# Minibinder designs against a putative Streptomyces oxidoreductase

Target sequence: MPARPPSFPPGSRAPCVFAPLAHLGWSACWLGTAAGALSRTLRLLRSPEERRRRDLKSELLLTRLSRARQRIDTVQAMLSHATGVYVSLPDRERGGAPWQLLVNALKVTASEQCPAAVDELIELVGLRHGYLRHQPLGLERALRDLRSASLNYGNDRLHLANGSLSLLDQETTLA

Starting binder: DDDDDEIEEIIEFIRRNRKGIKYFFWVLIVIVKHVDKERKEEVIEALFAALLQFLIPLIERFIEDLEDDDD

Predicted starting complex, target first:
């Protein structure tokens, strides 16, 4: 069963401090793990044995590689922006709606895009070499690491919070 | 032999996730450098709690292996 978020005493500032910081920290971990998986896959594809295979230039392989990279780049850009926004805000504004919308969206996006990027890599390598050849890259273990960690905190609850905040923001204020 | 397998699992987990740990510390350093001194301890505690939650699946696998060895 997934772990429940920690409870804090009444009047504590811990829920408004810990949850957004946890979203930044988790997203950083997930991003790096997915980027590492991409790097290991690229080293395999660029090995001498693989460079002699003509299907390195196939449209399907290049499209899957591009999609995996795009997912990772999207999370990296969002993490970088969210971290910059956090350090730019005074403490009083770190509870405001534009910041909450951004940091919740980062966690949801990273938790979905990082495992999806590794999934693309598994399909790319598995279709090309079969299951046994991608095992030394550790791709399925990386996927399990990402899915186990990223699903411990409910994305549905974050979507409800962001939907409610969006309803109140007719001007679409962006952080 | 069982101890060697457990150590190898830990080493492989860390190797697989080393870029994740690197980006985590980048976030930690950036934030700690830019928050007030009175907030630094809260930031450090919150971010390391998140890191520990990321590591929980490794810890649980280690505990399960110890329970199997007790038979």

All structures and binding outcomes described here came from computation, not from experiment.

## E9K

E9K was predicted to bind better than the starting binder and became the working design. Glu9, in the binder's first helix, had formed a salt bridge with target Arg141, whereas Lys9 found no lasting partner. Binder Asp65 paired with Arg141 instead, and binder Leu58 met target Asp145, while binder Phe13 and Asn17 lost contacts. The benefit may have come from this rearrangement.

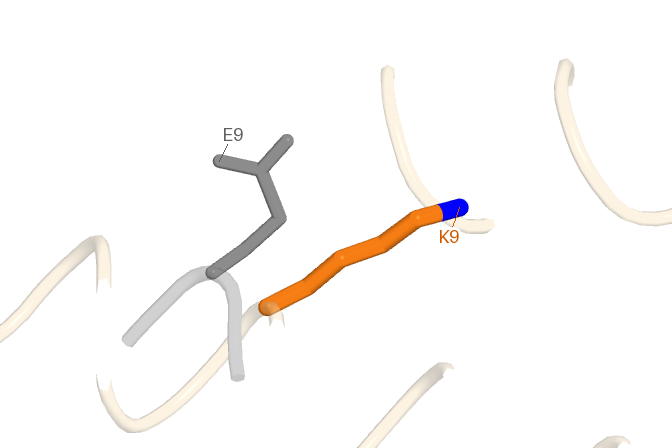
E9K, with the old binder overlaid on the new pose, the old side chain gray and the new orange; target residues, blue in these close-ups, are too distant to appear. Dashes in these pictures mark polar contacts in a single prediction; the text goes by what most predictions agree on, which may be fewer bonds.

## Q53N

The computed effect of Q53N was negligible. In the binder's second helix, the shorter amide stayed against target Trp26 and added hydrogen bonds to it and to Asn152. These brought no evident advantage, and Gln53 stayed.

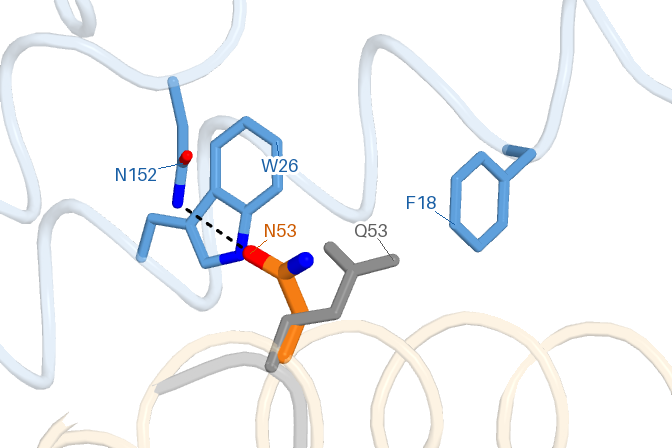
Q53N with target Phe18, Trp26 and Asn152.

## F24I + R39K + E42N + A46I

This design's modelled grip was looser than the working design's, and it was dropped. Binder Ile24 kept the contacts with target Gly25 and Cys29, and Lys39 kept the salt bridge to target Asp91. Asn42 largely withdrew from target Val17, while Ile46 additionally reached target Ala22. With most contacts preserved, no single cause stood out.

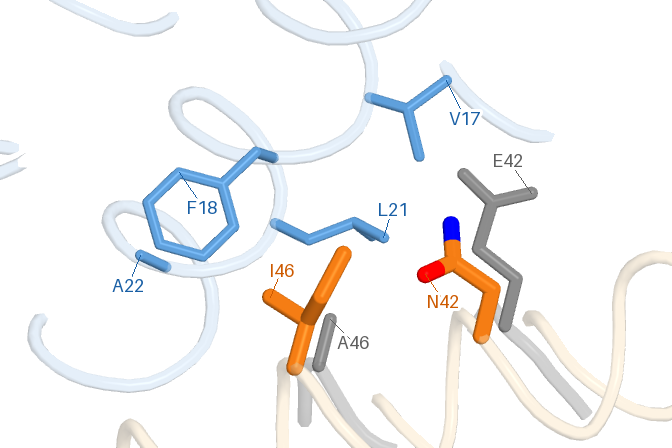
A46I and E42N with target Val17, Phe18, Leu21 and Ala22.

## K9Q

With K9Q, binding was expected to be comparable, so Lys9 remained. Binder Gln9 only grazed target Arg141. That a neutral residue served equally well suggested that the earlier gain came from removing glutamate rather than adding positive charge.

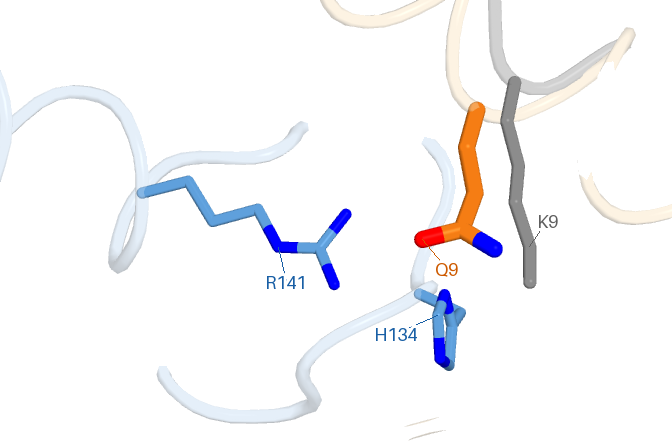
K9Q with target His134 and Arg141.

## H34K

H34K was predicted to bind as well as the working design and was not kept. At the end of the binder's first helix, lysine rested against target Val87 as histidine had, so this contact apparently needed no ring.

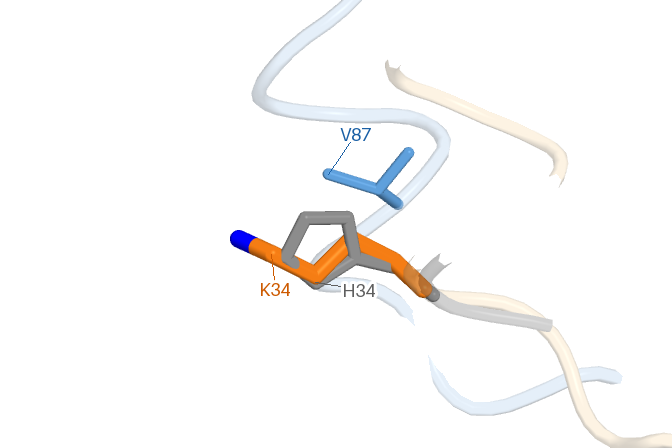
H34K beside target Val87.

## G20A

The prediction placed G20A above the working design, and it was adopted. Gly20, in the binder's first helix, had only skimmed the target, whereas alanine's methyl group settled against target Cys29 and Gly32. It probably filled a small gap, and alanine also favors a helix more than glycine does.

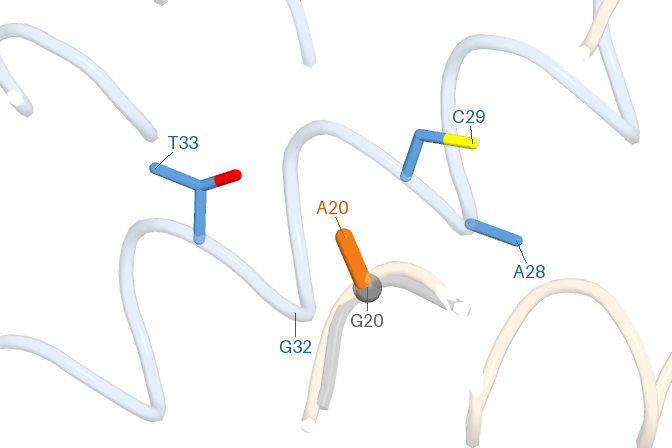
G20A with target Ala28, Cys29, Gly32 and Thr33.

## E12Y + R16I + A46L + D65H

These replacements had no appreciable computed effect and were left behind. Binder Tyr12 hydrogen-bonded to the target backbone at Pro136 and Gly138. Ile16 removed a positive charge beside target Arg141 and touched Arg40, Leu46 additionally reached target Val17, and His65 remained marginal. Binder Lys19 lost its hydrogen bond to target Ser39, so gains and losses may have cancelled.

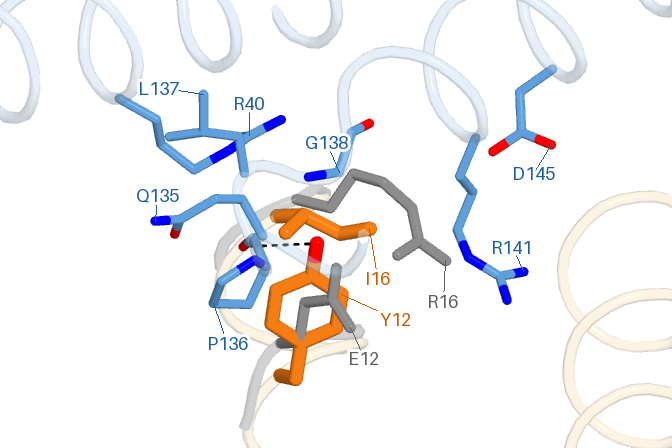
R16I and E12Y with target residues including Arg40, Pro136, Gly138 and Arg141.

## P57N

P57N left the modelled grip no tighter or looser and was not retained. Neither residue made a stable target contact from this position in the binder's second helix. Removing a proline can relieve helical strain, but no benefit appeared here.

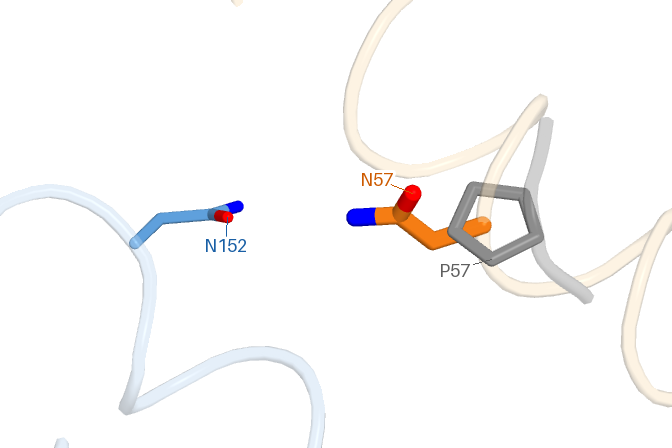
P57N near target Asn152.

## A20V

A20V was expected to give similar binding, so Ala20 stayed. Binder Val20 kept target Cys29 and Gly32 and also reached Thr33. Its extra reach may have been offset by valine's weaker preference for helices.

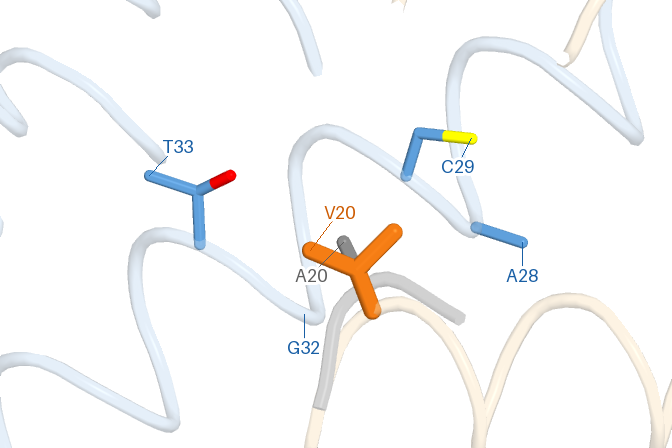
A20V with target Ala28, Cys29, Gly32 and Thr33.

## R16D + A49G + P57N + R61N

This combination was predicted to be the stronger binder and became the working design. Binder Arg16 had sat beside the like-charged target Arg141, whereas Asp16 formed a salt bridge and a backbone hydrogen bond with target Arg40. Binder Asn57 now hydrogen-bonded to the backbone of target Asp145. Asn61 traded arginine's salt bridge with Asp145 for a hydrogen bond, and Gly49 stayed out of contact.

Removing two arginines and adding an acid plausibly suited this arginine-rich patch. No replacement could be credited individually, however, and P57N alone had made no difference.

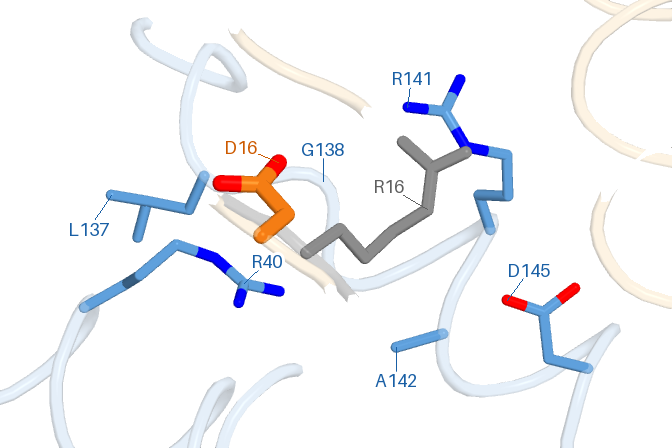
R16D with target residues including Arg40, Arg141 and Asp145.

## H34F

H34F came out level with the working design in the prediction and was not adopted. Binder Phe34 lay against target Val87, just as histidine and lysine had, so greater hydrophobicity seemed to offer nothing here.

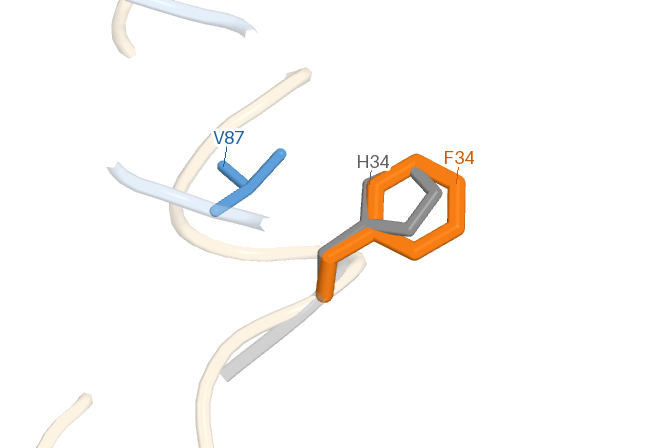
H34F beside target Val87.

## K19M + V30T + F54W + L58V

The computed effect of this set was negligible, and it was not kept. Binder Met19 retained target Gly32 and Gly36 but lost Ala35. Thr30 and Val58 preserved their contacts with target Thr83 and Asp145, respectively. Binder Trp54 held target Cys29 but lost Trp30, so a larger aromatic ring appeared tolerable, at least in this combination.

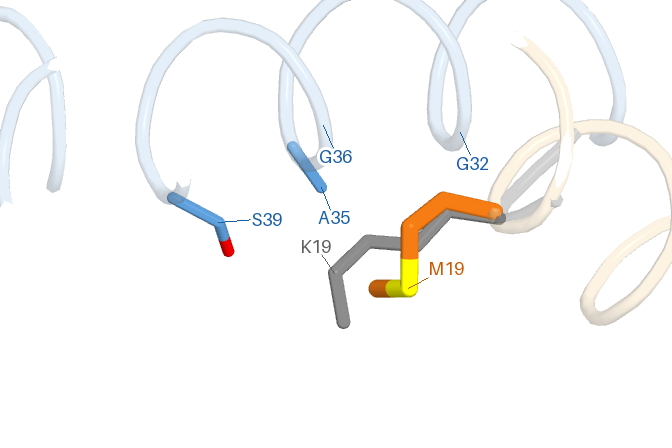
K19M with target Gly32, Ala35, Gly36 and Ser39.

## A20P + I31M + H34F + L47I

This design's predicted grip was looser, and it was discarded. Binder Pro20 added a contact with target Thr33, Met31 exchanged target Val87 for Leu24, and Phe34 and Ile47 kept their partners. H34F had been harmless alone. Proline, which lacks the amide hydrogen a helix needs, was a plausible cause, although it was not tested separately.

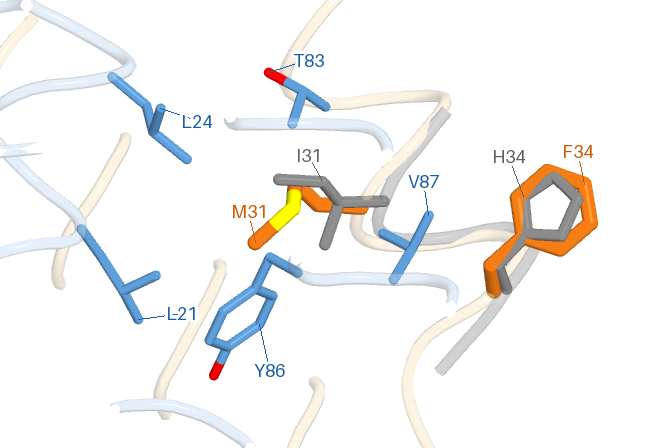
I31M and H34F with target Leu21, Leu24, Thr83, Tyr86 and Val87.

## V43A

With V43A, binding was expected to be comparable, and Val43 stayed. In the binder's second helix, alanine sat against target Leu21, which valine had only brushed, while binder Leu47 lost that contact. The helix seemed to accommodate the smaller residue by shifting.

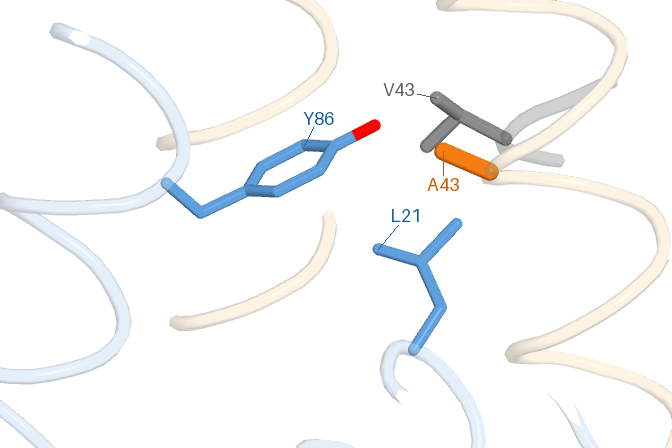
V43A with target Leu21 and Tyr86.

## F54M

F54M was predicted to be a far weaker binder and was rejected. Phe54, in the binder's second helix, had lain against target Cys29 and Trp30. Methionine kept Trp30 and reached Trp26 and Ala149, but lost Cys29. Binder Asn57 also lost its hydrogen bond, and Asn61 its contact with target Arg141. A flexible chain probably could not replace the broad, rigid ring that seated this part of the helix.

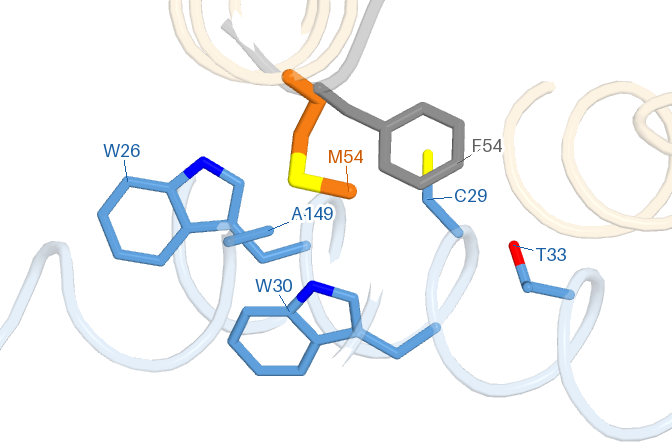
F54M with target Trp26, Cys29, Trp30, Thr33 and Ala149.

## F24M + E42Q + V43A + F54L

The prediction put this design far below the working design, and it was set aside. Binder Leu54 kept target Cys29 but exchanged Trp30 for Trp26, and Asn57 again lost its hydrogen bond. Met24 shifted from target Gly25 to Ala28, Gln42 loosened from target Val17, and Ala43 made little contact. Given the F54M result, losing the ring at 54 was the likeliest cause, though other replacements may have contributed.

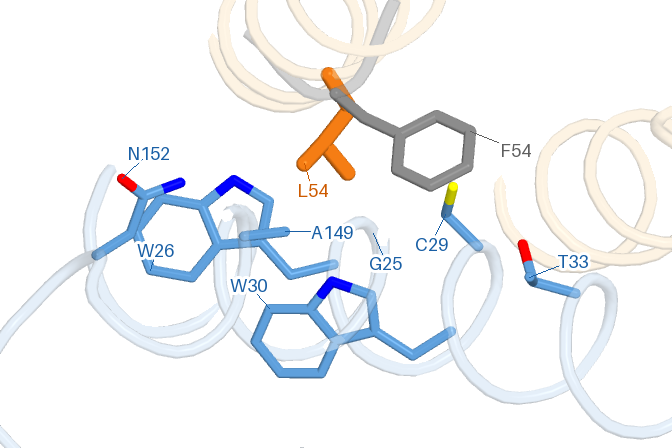
F54L with target residues including Trp26, Cys29 and Trp30.

## D36S

D36S made no meaningful computed difference and was not carried forward. Asp36, in the loop between the binder's helices, lay near the like-charged target Asp91, while serine had no lasting contact. Any repulsion was probably weak, perhaps screened by solvent.

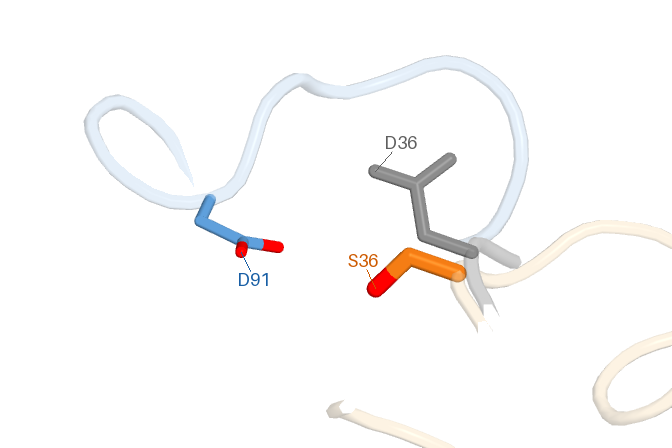
D36S near target Asp91.

## V35I + A46T + A50N + L51I

This design's modelled grip was looser, so it was dropped. Binder Thr46 lost target Phe18. Asn50 hydrogen-bonded to the backbone of target Ala22 but gave up alanine's contact with Gly25 and its backbone hydrogen bond with Trp26. Ile35 and Ile51 remained marginal. Larger polar residues may have fitted this snug, nonpolar surface poorly, but none of the replacements was isolated.

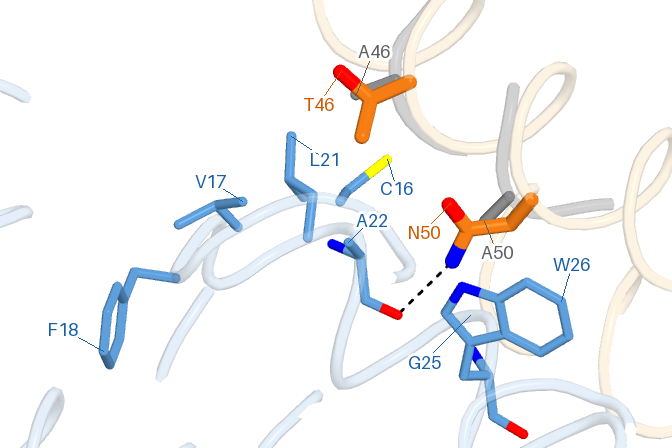
A50N and A46T with target residues including Phe18, Leu21, Ala22, Gly25 and Trp26.

## The resulting binder

The best design carried E9K + R16D + G20A + A49G + P57N + R61N. It was predicted to bind far better than the starting binder, with a confidently modelled interface.

Final sequence: DDDDDEIEKIIEFIRDNRKAIKYFFWVLIVIVKHVDKERKEEVIEALFGALLQFLINLIENFIEDLEDDDD

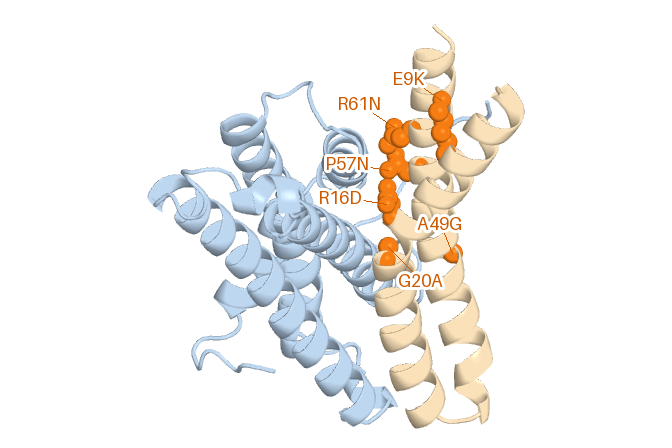
The final complex, with the target pale blue, the binder pale orange and side chains that differ from the start as orange spheres.

## What the predictions favored

The modelled interface centered on the target helix running from Phe18 to Gly36. Against it, the predictions favored an aromatic residue at binder position 54, beside target Cys29 and Trp30, and alanine or valine at 20. Binder Tyr23, Phe24, Ala46, Leu47 and Ala50 completed this largely nonpolar face. Binder Trp26, Val27, Val30 and Ile31 covered the target stretch from Leu79 to Val87, although their individual importance was not established.

Near target Arg40, Arg141 and Asp145, the favored combination was binder Asp16, Asn57 and Asn61, with lysine or glutamine preferred to glutamate at 9. Binder positions 34, 36, 43 and 53 tolerated their single replacements without gain.

The clearest thing to avoid was losing the aromatic ring at binder position 54. More tentatively, the predictions discouraged proline at 20 and polar replacements at 46 and 50. Additional hydrogen bonds or salt bridges did not reliably improve predicted binding.